Mutational analysis of a minibinder against an Asp23/Gls24 family protein

The target is an Asp23/Gls24 family envelope stress response protein, or one domain of it, with the sequence: MSGSIHITEAALASLIGLTAHEIPGVVGMAPANLKEGLSRVLGRANASDGVVIGKDNGKFTADLYIVAAYGVSIPTVARNITDRVEHVVRTQAGIELAATRVHAVGVQRV

The starting design is a 93-residue minibinder with the sequence: SLSKKDERKIKKDLAKAYVKMEKKNKGKEFSDKERLELLNEAIDIMAKYGVDEEDLKKLKDLVEKNPEKRKKAVLFVKNMTSLYLFYLEEKNQ

A model of the two together, with the target as the first chain:
């Protein structure tokens, strides 16, 4: 990374959400709030759904709300998500996340 | 626009409605009639707190006309219940 790069929270959330979808054992993202949930049921979901970007001492944090596949190790999936997300965000956005937290809010048979 | 406090109250009330129905049903899968009942209550809750009227009209129309889509819509209520329970857990840490 060279020079200064500015990324919007929306772009960062989309990068993280797309990355999380790649992880084996993730069925999809769960809505992170009421607006996302309502939009999903009405057929208007987008790539940033289920990702909440925050700040801690000027550094970005990420909270991911996922639906895990039935029968997977949820702790293992969560670790794989955090490892991959932190790597992708560092290498593709030049950002060191202060925290990455995965919340398994549902389980679904695939 | 909807405040964080009002959104939390909506999620709390949705969670109460969902848990009440789940207990009444002893954890068994909801019937289409039970799904519609829960969804009508959910719509009333959201309307009470000023959630976008046009979205609520679309939701109401969708679930009334399409029994096959009620299961997906109930998942919305279940997801909001999970978010509220997660909030309570986080607050206690």
């Amino acid at each position: 990374m060279s020079g200064s790069i500015h990324i919007t929270e929306a772009a960062l959330a989309s990068l993280i959400g797309l990355t999380a979808h790649e992880i084996p054992g993730v069925v999809g993202m769960a809505p992170a709030n009421l607006k996302e949930g309502l939009s999903r049921v009405l057929g208007r979901a987008n790539a940033s759904d289920g990702v909440v970007i925050g700040k801690d001492n000027g550094k970005f944090t990420a909270d991911l709300y996922i639906v895990a596949a039935y029968g997977v190790s949820i702790p293992t999936v969560a670790r794989n998500i955090t490892d991959r997300v932190e790597h992708v965000v560092r290498t593709q956005a030049g950002i060191e996340l202060a925290a990455t937290r995965v919340h398994a809010v549902g389980v679904q048979r695939v | 626009s909807l405040s964080k406090k009002d959104e939390r109250k909506i999620k709390k009330d949705l969670a109460k409605a969902y848990v009440k129905m789940e207990k009444k049903n002893k954890g068994k899968e909801f019937s289409d009639k039970e799904r519609l009942e829960l969804l009508n209550e959910a719509i009333d809750i959201m309307a009470k707190y000023g959630v976008d009227e046009e979205d609520l009209k679309k939701l109401k129309d969708l679930v009334e006309k399409n029994p096959e889509k009620r299961k997906k819509a109930v998942l919305f209520v279940k997801n909001m219940t999970s978010l509220y329970l997660f909030y309570l857990e986080e607050k206690n840490q």

All structures and binding effects described here are computed, and none has been measured.

The first step, L14A+S82R, is predicted to be harmful relative to the starting design. Leu14, in the binder's first helix, only grazes target Leu34, and alanine makes no steady contact. In the fourth helix, Ser82 hydrogen bonds to the backbone of target Val105, whereas arginine merely brushes Ala30, Pro31 and Val105. Binder Met80 also loses target Asn33, and binder Leu83 loses Ala32 and Tyr65. A long, charged side chain may fit poorly here, although either mutation could be responsible.

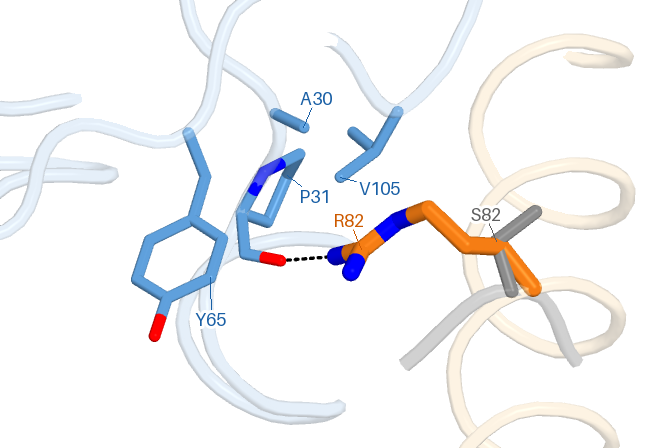
S82R near target Ala30, Pro31, Tyr65 and Val105, with the old side chain in gray, the new one in orange and target residues in blue. Dashes in these pictures mark polar contacts in a single prediction; the discussion ignores those that don't recur across predictions.

K72N, also made on the starting design, is predicted to be neutral. Lys72 in the fourth helix lightly touches target Arg40 and Val41, and the shorter asparagine grazes only Val41. Binder Phe86 loses its packing on target Tyr65. Position 72 appears peripheral, and the mutation is not kept.

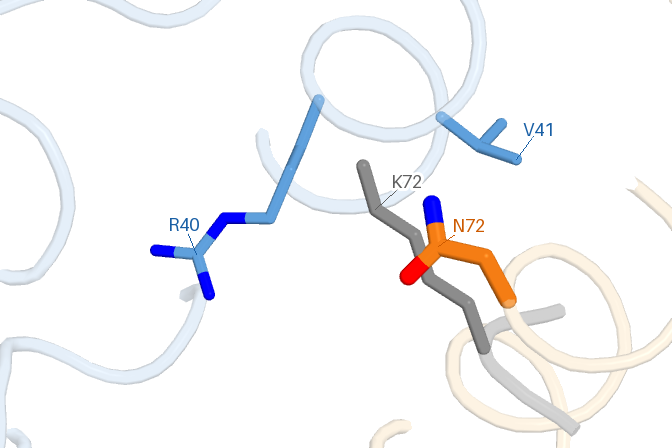
K72N with target Arg40 and Val41.

With E7A+M80L, the design underperforms in silico by a wide margin. Originally, Glu7 in the first helix hydrogen bonds to the backbone of target Leu34 and packs against that residue, while Met80 in the fourth lies against Pro31, Asn33 and Leu34. The variant has no reliable binding pose. Alanine cannot make the side-chain hydrogen bond, and leucine has less reach than methionine, so the pair may loosen the hold on Leu34 from both helices.

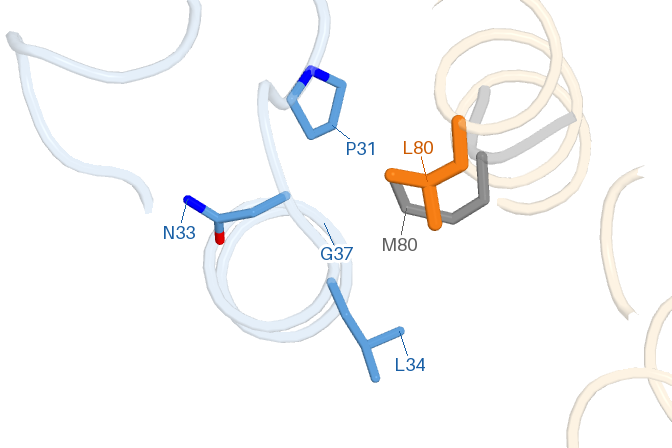
M80L with target Pro31, Asn33, Leu34 and Gly37.

The next step, D55Q+K72A+F76M, is predicted to be severely damaging. Asp55 in the binder's third helix forms a salt bridge with target Arg44 and packs on Leu38 and Leu42. Phe76 in the fourth covers target Leu34, Gly37 and Leu38, and Lys72 is marginal. The variant cannot be placed with confidence, leaving no new contacts to compare. The lost negative charge and the lost aromatic ring are both candidate causes.

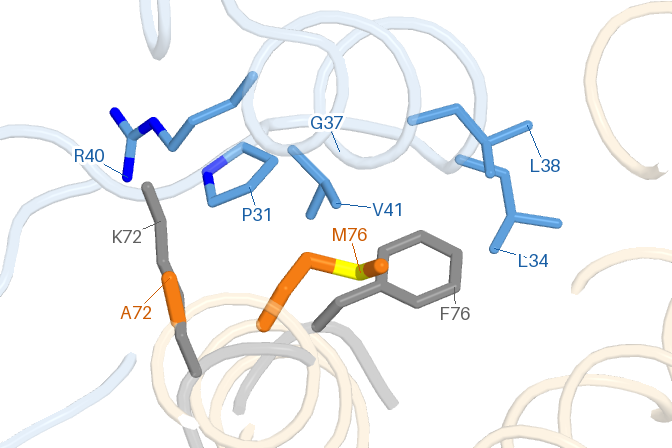
F76M and K72A with target Pro31, Leu34, Gly37, Leu38, Arg40 and Val41.

F76N+N79V is predicted to be strongly deleterious. Binder Asn79 normally rests on target Pro31, a helical turn from Phe76, but the variant yields no dependable pose. Glycine leaves room on a helix surface that a flat ring can fill, which may explain why phenylalanine suits target Gly37 and its neighboring leucines. A small, polar asparagine would cover this patch poorly, though the valine may also contribute.

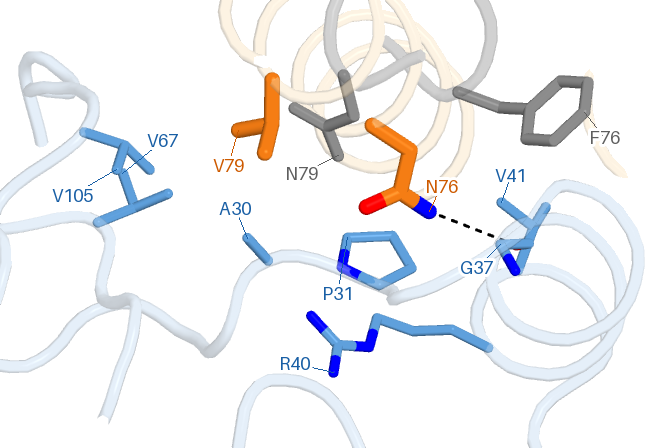
F76N and N79V with target Ala30, Pro31, Gly37, Arg40, Val41, Val67 and Val105.

The combination E7D+L59M+F76R greatly underperforms the starting design in silico. It shortens the side chain that bonds to the backbone of target Leu34, replaces the third-helix leucine that packs on target Val41, and puts a charge where Phe76 meets a nonpolar surface. No credible bound arrangement emerges. Burying arginine there would probably be costly, but the three effects cannot be separated.

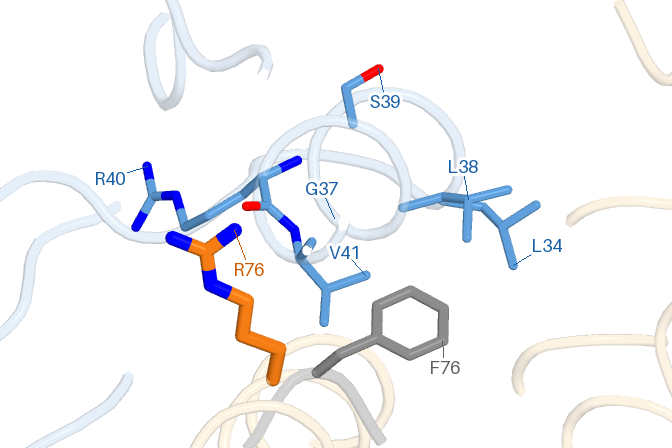
F76R, laid onto the earlier design's pose, with target Leu34, Gly37, Leu38, Ser39, Arg40 and Val41.

On its own, D55A is predicted to be tolerated. Alanine still packs on target Leu38 but gives up Leu42 and the salt bridge with Arg44. Elsewhere, binder Leu83 loses target Asn33 and binder Phe86 loses Tyr65. The salt bridge thus seems dispensable, perhaps because solvent weakens it, and lost charge alone is unlikely to explain D55Q+K72A+F76M. The starting design remains the best design so far.

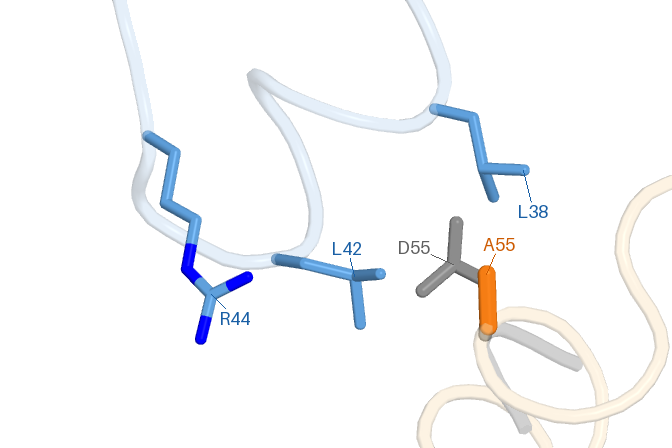
D55A with target Leu38, Leu42 and Arg44.

K72W+F76Y+N79Y is predicted to be very harmful. These successive turns of the fourth helix originally face target Arg40 and Val41, the patch around Gly37, and Pro31, respectively. With all three enlarged, the binder has no trustworthy pose. The added bulk may crowd the interface, or the hydroxyl of Tyr76 may lack a partner, but no mutation is isolated.

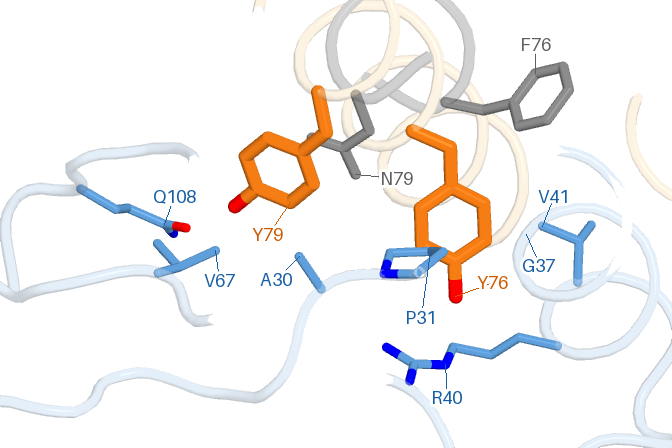
F76Y and N79Y with target Ala30, Pro31, Gly37, Arg40, Val41, Val67 and Gln108.

L62K+F86V outperforms the starting design in silico. In the third helix, Leu62 barely reaches target Val41, while lysine packs on Leu42, presumably through its long aliphatic stem. In the fourth, Phe86 packs on target Tyr65 and His103, and valine retains only His103. Binder Ser82 gains packing on target Val105, and binder Glu90 gains a hydrogen bond to His103. The smaller residue may let the helix settle against the target's strands, although the credit belongs to the pair. Both mutations are carried forward.

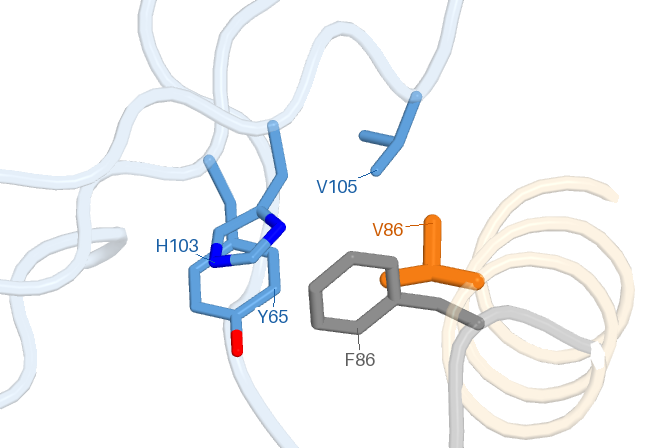
F86V with target Tyr65, His103 and Val105.

On this background, S82A is predicted to be harmless. Serine both packs on target Val105 and hydrogen bonds to its backbone, whereas alanine only skims it. The hydroxyl therefore appears unnecessary, which suggests that any difficulty with arginine here arises from size or charge. Serine stays for now.

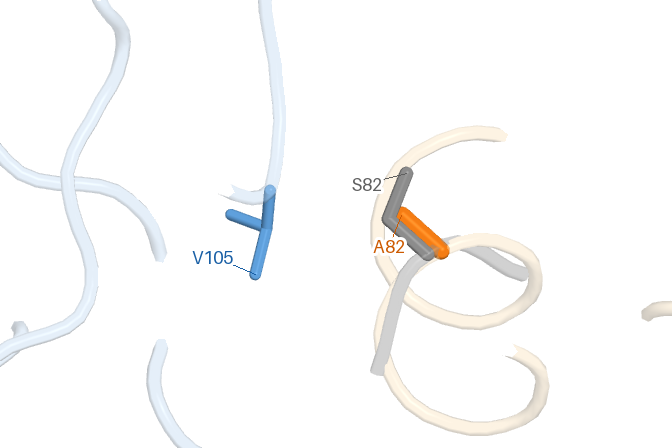
S82A with target Val105.

M80L alone underperforms the best design so far in silico. Methionine contacts target Asn33 and Leu34, but leucine keeps only Leu34. Binder Phe76 trades Leu34 for Val41, and binder Leu83 loses Asn33. The unbranched, flexible methionine probably follows the target's loop more closely, while branching displaces its neighbors. This mutation could account for part of the loss with E7A+M80L.

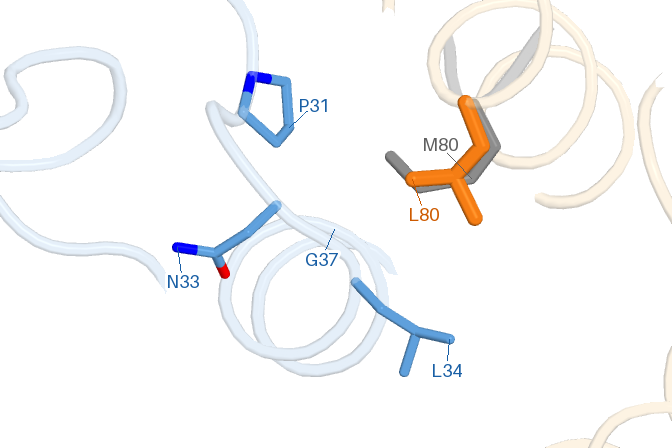
M80L with target Pro31, Asn33, Leu34 and Gly37.

For L2I+K58Q+M80L, the predicted effect is highly deleterious. Binder Leu2, in a loop, grazes target Leu34, and isoleucine has no steady contact. In the third helix, glutamine replaces Lys58, a like charge near target Arg44, and hydrogen bonds to that arginine. However, Leu80 again misses Asn33 and Phe76 again shifts from Leu34 to Val41, while binder Leu59 loses Val41 and Asn79 loses Pro31. The new hydrogen bond apparently cannot offset the lost packing.

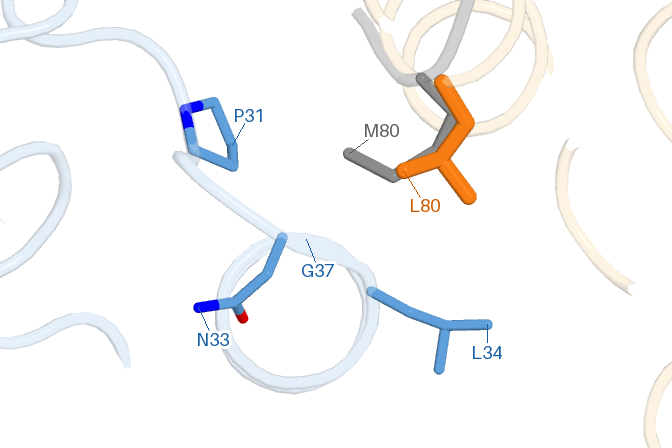
M80L with target Pro31, Asn33, Leu34 and Gly37.

The charge reversal E90K is predicted to be damaging. Glu90, far along the fourth helix, hydrogen bonds to target His103, whereas lysine makes only glancing contact with Tyr65 and His103. A carboxylate can accept a hydrogen bond from histidine and a lysine amine cannot, which may explain the preference. Glutamate is retained.

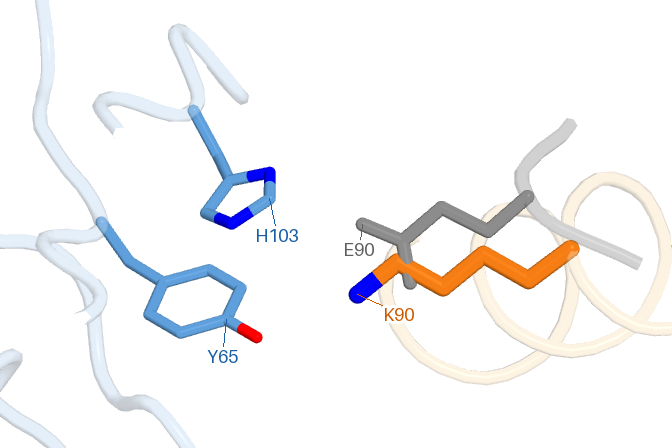
E90K with target Tyr65 and His103.

The step K72N+N79Y+S82A is predicted to be advantageous over the best design so far. Asn72 gives up the faint contact with target Val41, and Ala82 packs on Val105 without the serine's hydrogen bond. Where Asn79 meets only Pro31, tyrosine spans Ala30, Pro31 and Val67. Binder Met80 regains Pro31, Lys62 exchanges packing on Leu42 for a hydrogen bond to the Val41 backbone, and Glu90 loses its bond to His103.

Because K72N and S82A are each neutral alone on earlier backgrounds, the tyrosine's broader nonpolar contact is the likeliest source of the gain, though it is not tested singly. Its presence here also points toward the other mutations as the problem in K72W+F76Y+N79Y. All three new residues are carried forward.

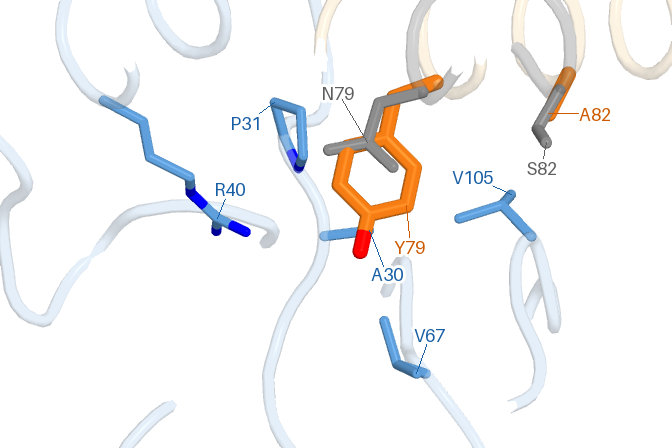
N79Y and S82A with target Ala30, Pro31, Arg40, Val67 and Val105.

K58R is predicted to be neutral. Arginine, like lysine, places a positive charge near target Arg44, so any repulsion presumably persists. Binder Val86 gains packing on target His103 without an overall benefit, and Lys58 is kept.

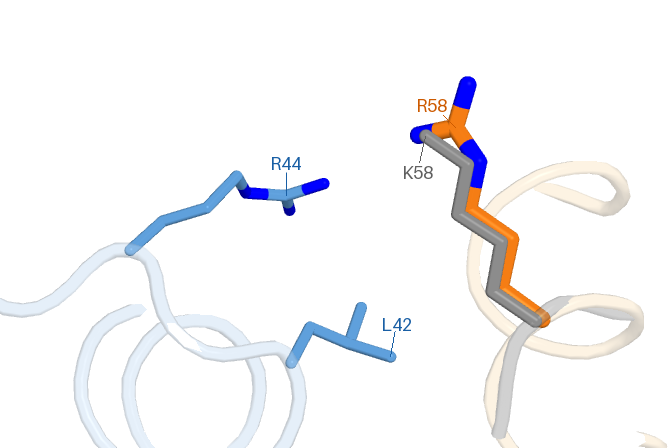
K58R with target Leu42 and Arg44.

With V86L, the design outperforms the best design so far in silico. Valine now only brushes target His103 and Val105, and leucine adds an equally light touch on Ala104. Binder Tyr79 moves its packing from target Ala30 to Val105. These small changes do not fully explain the gain, but leucine favors helices more than valine does and may fill the space without the bulk of phenylalanine. The mutation is adopted.

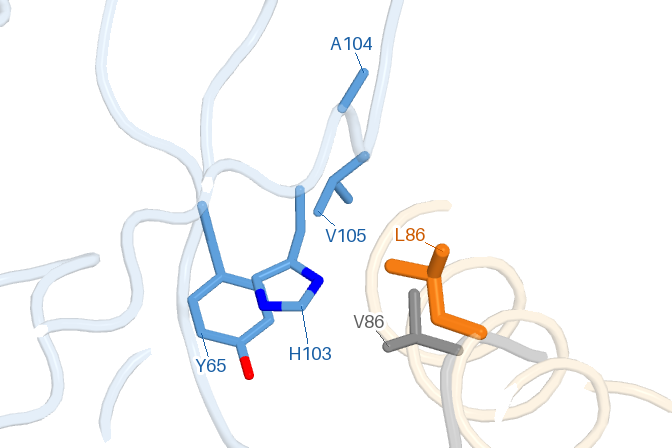
V86L with target Tyr65, His103, Ala104 and Val105.

L83N+E90Y is predicted to be severely harmful. Leu83 in the fourth helix packs on target Ala32, Asn33 and Tyr65, and asparagine replaces all this with a hydrogen bond to the Ala32 backbone. Tyr90 loses even the glutamate's slight contact with His103, and binder Tyr79 slips from Val105 back to Ala30. Losing the leucine's nonpolar surface is the more plausible cause, although position 90 is also sensitive to mutation.

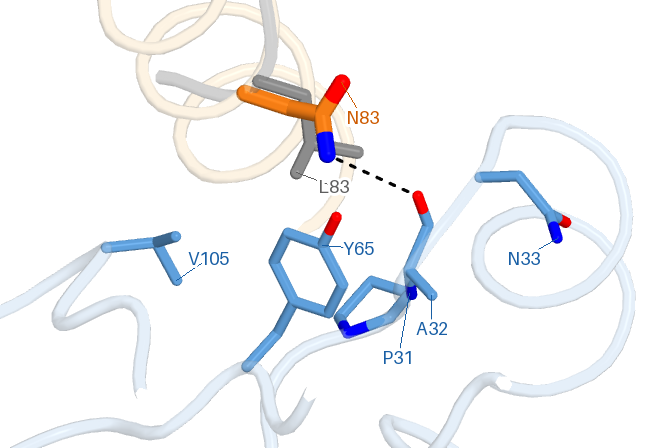
L83N with target Pro31, Ala32, Asn33, Tyr65 and Val105.

The best design overall carries L62K+K72N+N79Y+S82A+F86L relative to the start. It far outperforms the starting design in silico, and its interface is predicted with confidence. Its sequence is: SLSKKDERKIKKDLAKAYVKMEKKNKGKEFSDKERLELLNEAIDIMAKYGVDEEDLKKLKDKVEKNPEKRKNAVLFVKYMTALYLLYLEEKNQ

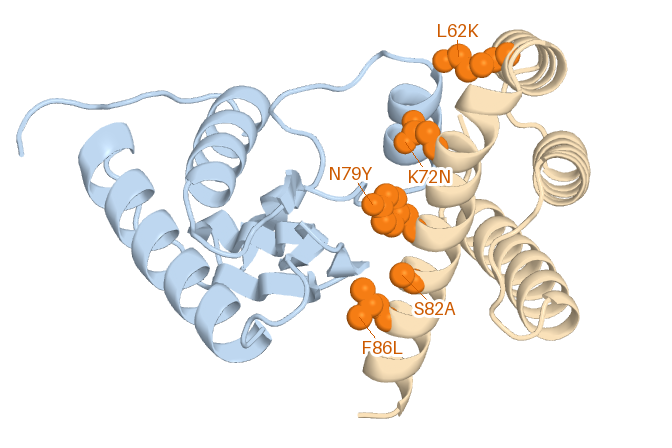
The final complex, with the target in pale blue, the binder in pale orange and side chains that differ from the start as orange spheres.

Against this target, the predictions favor a largely nonpolar face on the binder's fourth helix. Phe76 covers target Leu34, Gly37 and Leu38, Met80 follows Pro31, Asn33 and Leu34, and Leu83 bridges Ala32 and Asn33 to Tyr65. Tyrosine at 79 extends this face over Pro31, Val67 and Val105. Near the target's strands, a small serine or alanine suits position 82, leucine is preferred to valine at 86, and glutamate is preferred to lysine at 90.

The other helices support this core. Binder Glu7 and Ile10 hold target Leu34, while binder Leu59 and Lys62 engage Val41 through packing and a backbone hydrogen bond, although none is tested alone. Alanine at 55, arginine at 58 and asparagine at 72 each make little predicted difference.

The predictions argue most directly against leucine at 80 and lysine at 90. They also discourage replacing Phe76, since every variant lacking it loses a reliable pose, and placing arginine at 82 or asparagine at 83, though these changes always come with other mutations. Overall, they favor preserving and extending close nonpolar packing over exchanging it for isolated hydrogen bonds.